# An antibody Fv against a PemK/MazF family toxin

The binder covers a surface of strands and loops on a type II toxin-antitoxin PemK/MazF family toxin from Bacteroidota, where hydrophobic patches lie among charged and polar side chains. All structures and outcomes here come from computed predictions, not measured binding.

Target: MALYQQGDIVAVLFPFTDISQSKKRPAIVISNDLVNQTGDYLLIQITSQVKTDHLSIAIDQSDFIGSPLPLRSFVRIHKIFLLNESLISNRVTSLKPVFLTSLTTQLQKLIS

Starting design: VH: EVKLHQSGAELVNPGASVKISCKAPGYKFTSYLIEWVKQRPGHGLEWIGEIVPGLGITNYNEKFKDKATFTADTSSNTAYMQLSSLTSDDSAVYYCAKRQFLYWGQGTTVTVSS VL: DIELTQSPSSMYASLGERVTITCKASQDVGYVANWFQQKPGKSPKTLIYHTDKLKDGVPSRFSGSGSGQDYSLIISSLEFEDMGIYYCLQMSLSSNTFGGGTKLELK

In silico complex, binder last:
């Protein structure tokens, strides 16, 4: 059925001209199986850059299932986007359900 | 099960180019990335790279970026890998695969004559 | 680049034996490894994806585990048809790398 599940951190193939740090970009699958089984995924951006706009949530090393991402990472909670599975290269790691519950609560506040 | 069908064996001269095809069912062609893999006789597997079929976005293993070129034709549901400036090191079986390698083509043998 | 060291490179085992094949990455690769079986003259066949998920149709005697740098494929009770070459694959943000392979032969 769906190859990726909510809480997976996936590598996305996206053409960035201004950032040459990586061929692939990490993003969090925030959609559940209702969406994921269609082959489309709602994703949210991850960055290693510190921002001052109060729209970032830090990901602690303890928030990962398995190994953390190599750099300190932040969720950009307003940077939600839809991609088809064809633009997702692979799963990289996963996040614990407790973190996802916290994240989805914050997302709800942005659209309420 | 997704069936991937690759083009037939190739016997080619050094310095030439070869183009290998990989065809998938139309309803699945744009659903997944296409991966390309090299296997030399008696050796292991090497990842060459991947292509997003609908948009043509490519991601190459650095070792192969000057050797391999990927294209895809959504009207024929076929992906292509072109290998250029062939040498004996390019003699291998080449595979296409889809969906994190859950589906594999049957392989295409390329033999570069000495 | 991430190097993926597969151990052992070859082995002999008896029917019914528990077999463990390992892959060690040169650095953390997260939580993703795939495992494949290849028979002579045939394409690779996927056994395990996403480290520990069994592909549909693969016998339940196969299992996978691991994280970070260390990943394992386990065959709980070896059968005759399990003869072949086994490969691991890591997929990370930086690279995709296959292990060197493990040739499994029956005694």
């Amino acid at each position: 059925m769906a190859l990726y599940q909510q809480g997976d951190i996936v590598a996305v193939l996206f053409p960035f001209t201004d950032i040459s740090q990586s061929k692939k970009r990490p993003a969090i699958v925030i959609s559940n199986d209702l969406v994921n089984q269609t082959g489309d995924y709602l994703l949210i951006q991850i960055t290693s850059q510190v921002k001052t706009d109060h729209l970032s949530i830090a990901i602690d090393q303890s928030d990962f299932i398995g190994s953390p991402l190599p750099l300190r990472s932040f969720v950009r909670i307003h940077k939600i986007f839809l991609l088809n599975e064809s633009l997702i290269s692979n799963r990289v790691t996963s996040l614990k359900p407790v973190f996802l519950t916290s994240l989805t609560t914050q997302l709800q506040k942005l659209i309420s | 099960e997704v069936k991937l069908h690759q083009s037939g064996a190739e016997l080619v001269n050094p310095g030439a180019s070869v183009k290998i095809s990989c065809k998938a069912p139309g309803y699945k062609f744009t659903s997944y990335l296409i991966e390309w893999v090299k296997q030399r006789p008696g050796h292991g597997l090497e990842w060459i790279g991947e292509i997003v079929p609908g948009l043509g976005i490519t991601n190459y293993n650095e070792k192969f970026k000057d050797k391999a070129t990927f294209t895809a034709d959504t009207s024929s549901n076929t992906a292509y890998m072109q290998l250029s400036s062939l040498t004996s090191d390019d003699s291998a079986v080449y595979y296409c695969a889809k969906r994190q390698f859950l589906y594999w083509g049957q392989g295409t043998t390329v033999t570069v004559s000495s | 680049d991430i190097e993926l060291t597969q151990s052992p490179s070859s082995m002999y085992a008896s029917l019914g034996e528990r077999v463990t094949i390992t892959c060690k990455a040169s650095q953390d690769v997260g939580y993703v490894a795939n495992w494949f079986q290849q028979k002579p003259g045939k394409s690779p066949k996927t056994l395990i994806y996403h480290t520990d998920k069994l592909k549909d149709g693969v016998p339940s005697r196969f299992s996978g585990s691991g994280s970070g740098q260390d990943y394992s494929l386990i065959i709980s009770s070896l059968e005759f048809e399990d003869m072949g070459i086994y490969y691991c694959l890591q997929m990370s943000l930086s690279s995709n790398t296959f292990g060197g392979g493990t040739k499994l032969e029956l005694k």

Binder residues carry H: (heavy chain) or L: (light chain) and are numbered sequentially along each chain; target residues have no prefix. Each variant is compared with the working design, the best so far, and its mutations are dropped unless stated otherwise.

## The light-chain loops and the rim near E85

The first variant combines L:G30→N, at a glycine grazing S67, V92 and T93, with L:L93→W, at a leucine resting against A11, K24, P26 and V92. It underperforms severely in silico. No reliable complex emerges; either larger side chain could be crowding the interface.

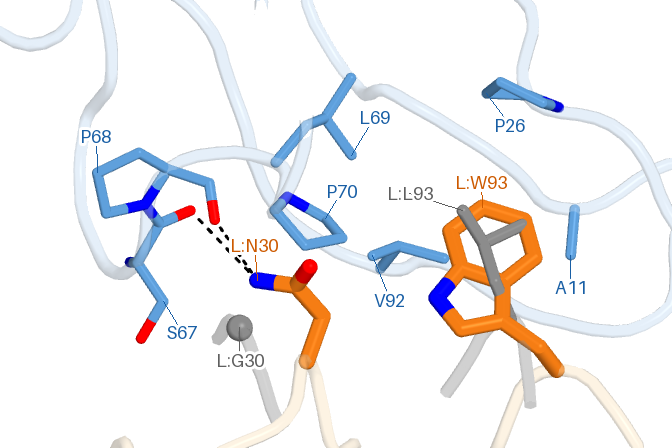
L:L93→W and L:G30→N near A11, P26, S67 and V92, with old side chains gray, new ones orange and target residues blue. Each close-up shows one of several predicted models, with close polar atoms joined by dashes; the text follows the consensus of the predictions, so the two can differ.

H:Y32→S and L:Y31→I replace tyrosines, the first lying against E85 and the second against I65, R91 and T93. The pair is computed to be favorable and becomes the working design. H:S32 makes little contact, while L:I31 keeps the backbone hydrogen bond to V92. L:V29 now meets P70, and the L:G30 and L:S92 backbones bond to P68 and N90, respectively. Less bulk may let the light chain settle closer, though neither mutation is isolated.

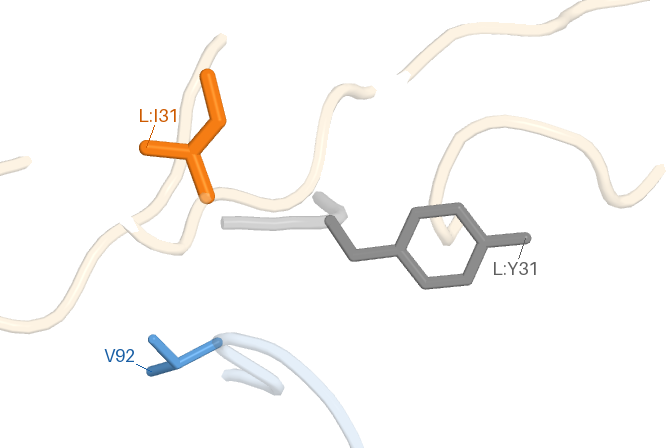
L:Y31→I beside V92, with the old binder overlaid on the new pose.

H:S32→D alters a serine skimming E85 and S86, and L:D28→S an aspartate hydrogen-bonded to S67. Together they are predicted to weaken binding. L:S28 loses that bond, H:D32 sits near E85, and the H:R99 salt bridge to E85 disappears. Repulsion between the acids probably contributes.

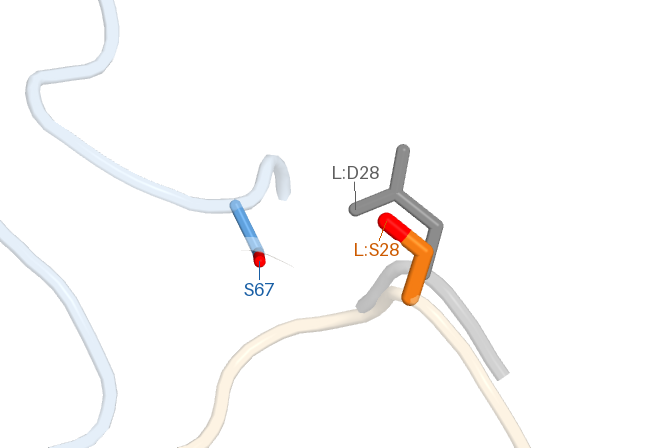
L:D28→S beside S67.

H:T30→L changes a threonine in faint contact with N84 and S86. It underperforms in silico. Leucine finds no consistent partner, and L:Y49 loses contact with L3, but the contacts offer no clear cause.

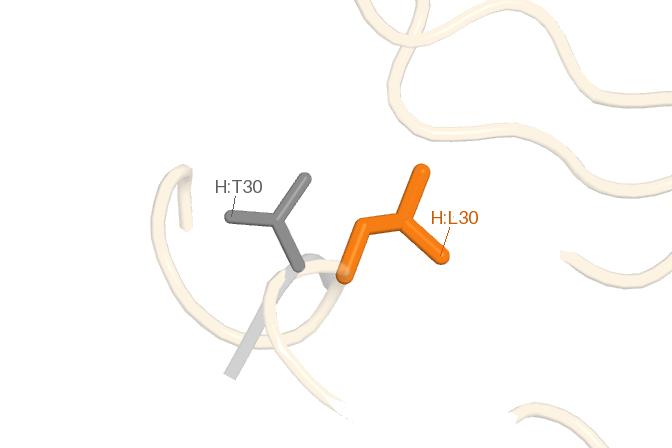
H:T30→L, with no target residue near enough to show.

H:T30→N alters the same threonine, alongside L:L93→K, where leucine contacts A11, K24, R25, P26 and P70. The result is computed to be highly unfavorable, and no dependable binding mode appears. Lysine plausibly suits this partly nonpolar, positively charged patch poorly, although H:N30 may contribute.

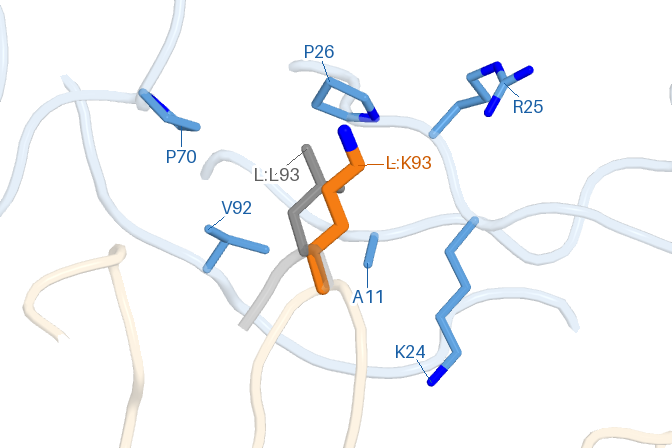
L:L93→K among A11, K24, R25, P26, P70 and V92.

## The stretch from L87 to V92

H:L33→Y replaces a leucine touching S89, and H:Q100→W a glutamine that contacts L3 and N90 and hydrogen-bonds to Y4. This variant is predicted to weaken binding. Tyrosine bonds to the backbone of L13 and L87, and tryptophan to that of I88 and S89. However, the Y4 bond disappears, and H:V52 and H:L55 leave L87, suggesting that the rings displace useful contacts.

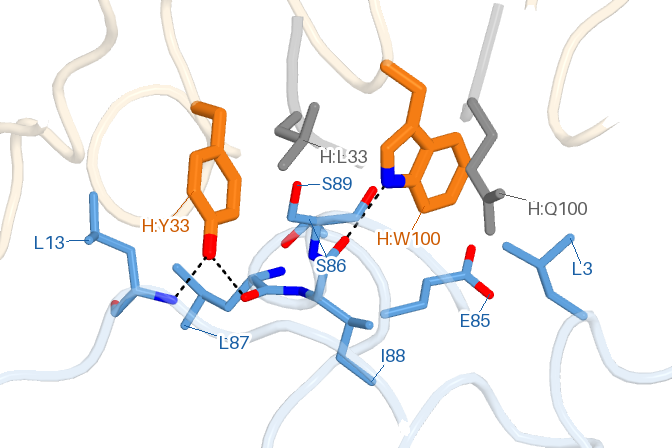
H:Q100→W and H:L33→Y near L3, L13 and the E85–S89 segment.

Next come H:T58→M, where the backbone bonds to K23; L:V32→I, against R91 and V92; and L:Y49→F, against L3. The trio underperforms by a wide margin in silico. The backbone bond shifts to S22, isoleucine keeps valine's partners, phenylalanine scarcely reaches L3, and L:S92 loses its N90 bond. These modest shifts do not readily explain so large a drop.

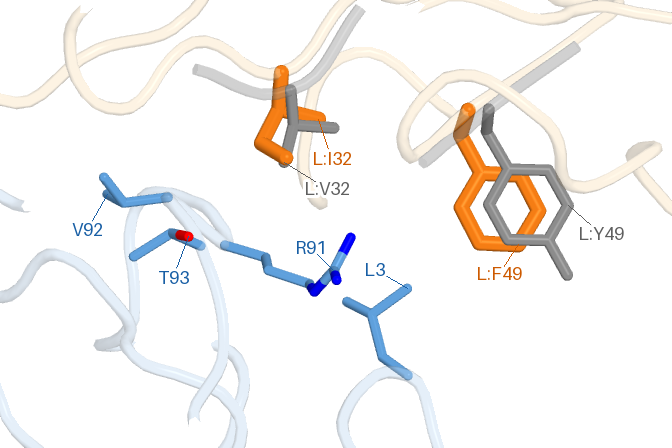
L:V32→I and L:Y49→F with L3, R91, V92 and T93.

H:S31→T, at the edge of N84–S86, accompanies L:M91→H, against N90, and L:L93→I, on the A11/P26 patch. The combination is computed to be unfavorable. The first two keep their partners, but isoleucine loses leucine's P70 contact and backbone bond to S22, and L:N96 releases K24. Branching nearer the backbone may fit less well, though the effects cannot be separated.

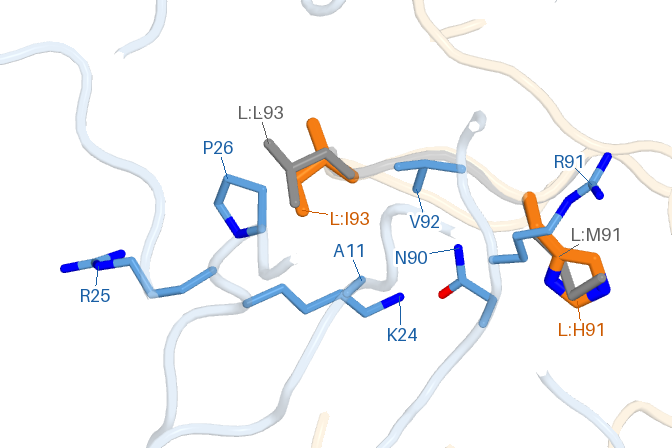
L:L93→I and L:M91→H near A11, K24, P26 and N90.

L:V32→D alone puts an acid where valine lies against R91 and V92. It is predicted to strengthen binding and is carried forward. Aspartate forms a salt bridge with R91, and the L:H50 backbone regains a bond to that arginine. Charge pairing is the likely benefit.

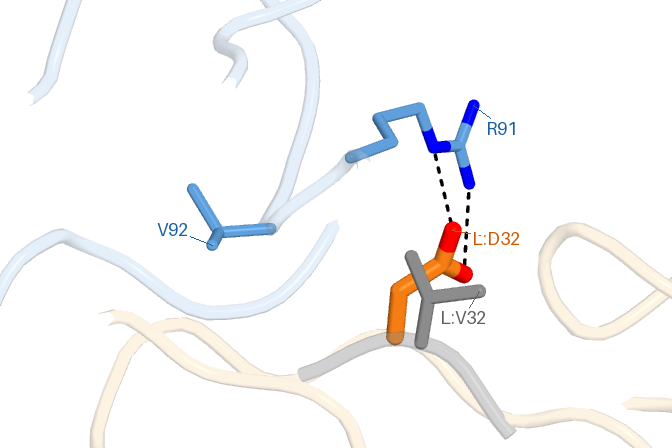
L:V32→D beside R91 and V92.

H:L33→T changes the leucine on S89, L:D28→Y an aspartate now only brushing S67 and P68, and L:D32→K the partner of R91. Binding is predicted to weaken sharply, with no trustworthy pose. Turning attraction to R91 into repulsion is a plausible cause, though it is not tested alone.

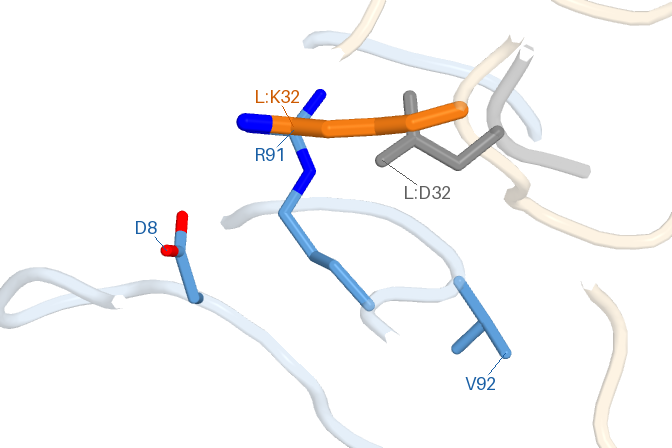
L:D32→K near D8, R91 and V92, with the variant overlaid on the earlier pose.

L:I31→M changes a residue whose backbone bonds to that of V92. The mutation is computed to be roughly neutral, so isoleucine stays. Methionine preserves the bond, consistent with a contact that needs neither particular side chain.

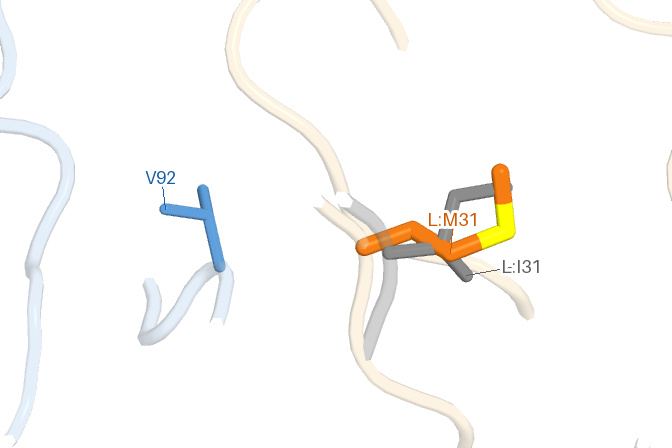
L:I31→M beside V92.

H:S31→K, on the fringe of N84–S86, joins H:G54→S, where glycine has no stable contact, and L:N96→Y, where asparagine hydrogen-bonds to K24. This variant outperforms in silico, and all three enter the working design. Tyrosine keeps the K24 bond and adds bonds to N90 and the S89 backbone. H:E50 trades its S89 bond for a K24 salt bridge, and the L:G30 and L:I31 backbones engage S67. The new heavy-chain residues make little or no contact, so tyrosine's reach is an appealing but unproven explanation.

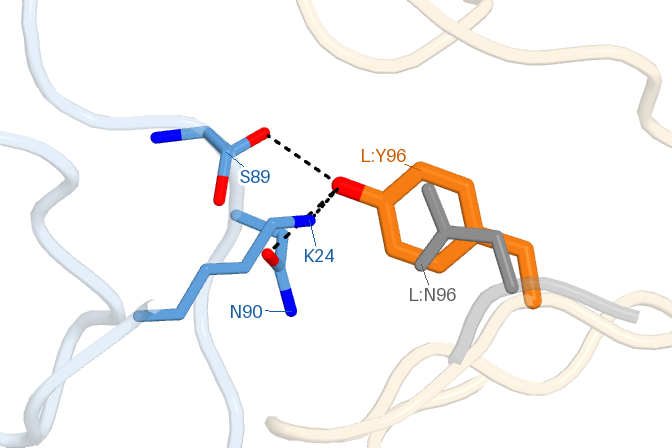
L:N96→Y with K24, S89 and N90.

## The S67 loop and the patch around L3

H:K31→Q alters the same fringe position, L:G30→N a glycine backbone-bonded to S67 and P68, and L:D32→W the acid paired with R91. The set is computed to be strongly unfavorable. Asparagine touches S67 and V92, and tryptophan Y4, N90 and R91, but the salt bridge, the P68 bond and the L:I31 backbone bonds vanish. Added bulk apparently cannot replace these polar links.

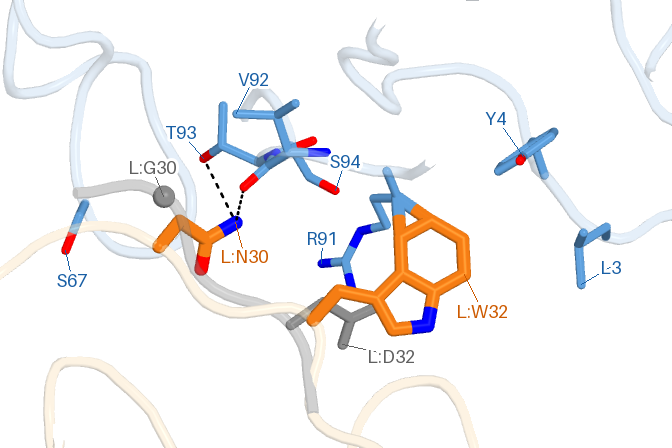
L:G30→N and L:D32→W near Y4, S67, R91 and V92, with the old binder overlaid on the new pose.

L:G30→Y changes only that glycine against S67 and P68. It is predicted to weaken binding greatly. The ring contacts S67, V92 and T93, but glycine's backbone bonds are lost, as are the bonds from L:D28 and L:I31 to S67. A side chain here seems to obstruct the close fit between the loops.

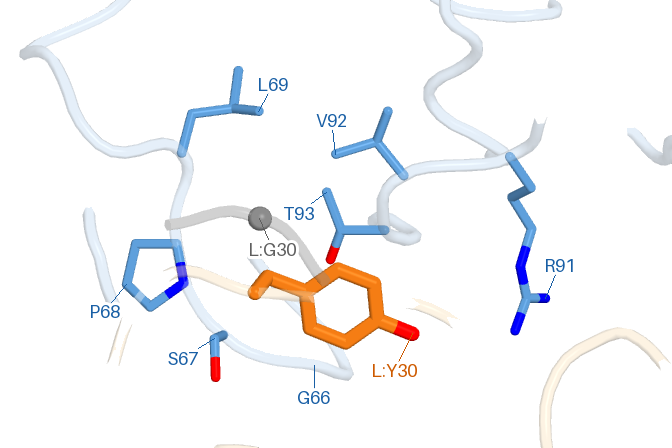
L:G30→Y among G66–L69 and R91–T93.

H:R99→A removes an arginine that pairs with E85, touches L3 and bonds to the M1 backbone; L:I31→V shortens a residue backbone-bonded to S67 and V92. The pair underperforms in silico. Alanine makes no lasting contact, and valine retains only the V92 bond. Losing the arginine's network probably matters, although valine may share the cost.

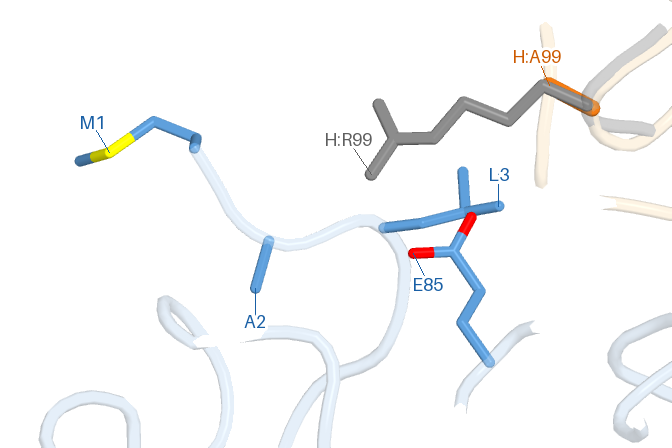
H:R99→A with M1, A2, L3 and E85.

H:V52→Y, H:Q100→W and L:L93→W enlarge residues lying, respectively, on L87, on L3, Y4 and N90, and on the A11/P26 patch. The computed effect is very unfavorable. Both tryptophans keep their predecessors' partners, but tyrosine moves to L13, and H:R99 loses M1 and E85. The combined bulk may shift the binder off those anchors.

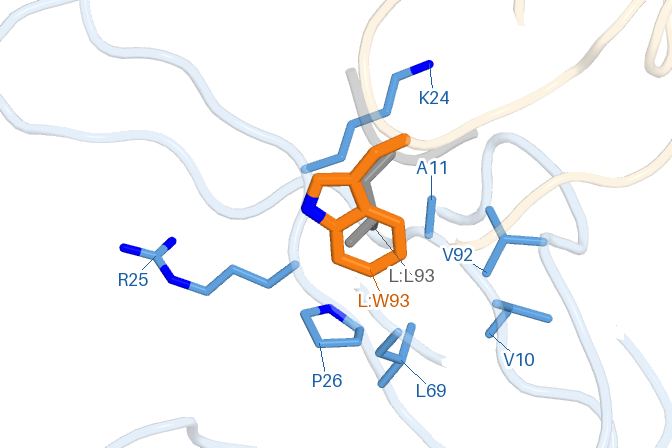
L:L93→W among V10, A11, K24, P26 and V92.

L:G30→D replaces the glycine bonded to S67 and P68, and L:Y49→M the tyrosine against L3. Predicted binding weakens. Aspartate keeps the P68 bond and touches P70, and methionine still meets L3. However, the L:30 bond to S67 and the L:I31 bond to V92 are lost, again suggesting a disturbed loop fit.

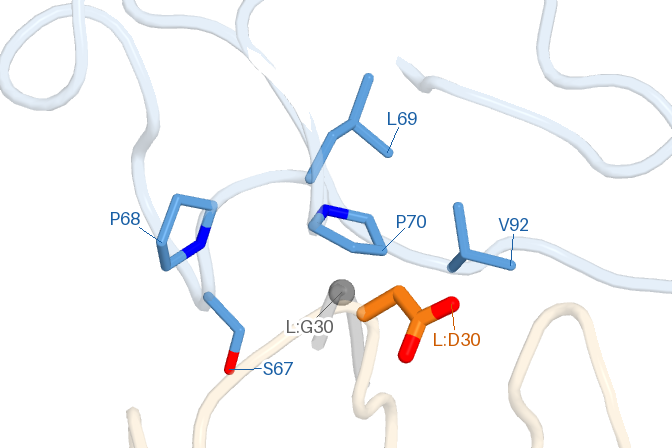
L:G30→D beside S67–P70 and V92.

## The whole interface

The best design carries H:S31→K, H:Y32→S, H:G54→S, L:Y31→I, L:V32→D and L:N96→Y. It far outperforms the starting design in silico, with a confidently predicted interface.

Final design: VH: EVKLHQSGAELVNPGASVKISCKAPGYKFTKSLIEWVKQRPGHGLEWIGEIVPSLGITNYNEKFKDKATFTADTSSNTAYMQLSSLTSDDSAVYYCAKRQFLYWGQGTTVTVSS VL: DIELTQSPSSMYASLGERVTITCKASQDVGIDANWFQQKPGKSPKTLIYHTDKLKDGVPSRFSGSGSGQDYSLIISSLEFEDMGIYYCLQMSLSSYTFGGGTKLELK

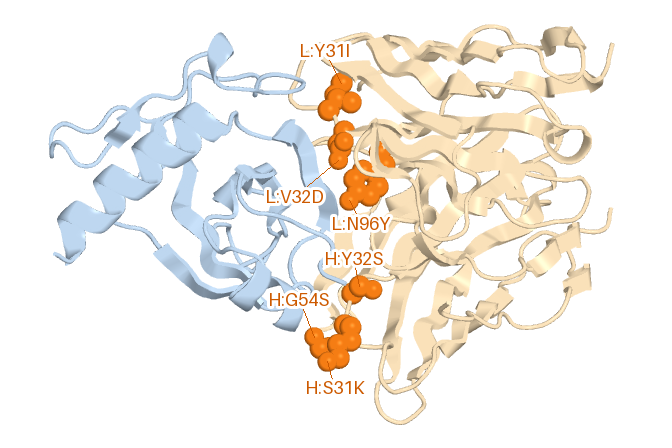
The final complex, with the target pale blue, the binder pale orange and side chains that differ from the start as orange spheres.

The predictions most clearly favor an acid at L:32 facing R91 and glycine at L:30 against S67 and P68, each supported by a single mutation. L:31 contributes through its backbone and accepts isoleucine or methionine.

With less certainty, because these positions change only in combination, they favor leucine at L:93 on the A11/P26 patch, tyrosine at L:96 linking K24, S89 and N90, arginine at H:99 for E85, and glutamine at H:100 for Y4. In the model, H:E50 supplies an acid for K24, while H:V52 and L:Y49 cover L87 and L3.

The predictions argue against placing an acid near E85, lysine near R91 or K24, or large rings at L:30, L:32, L:93 and H:100. Overall, they favor matched charges and a close backbone fit over extra bulk that disrupts existing hydrogen bonds.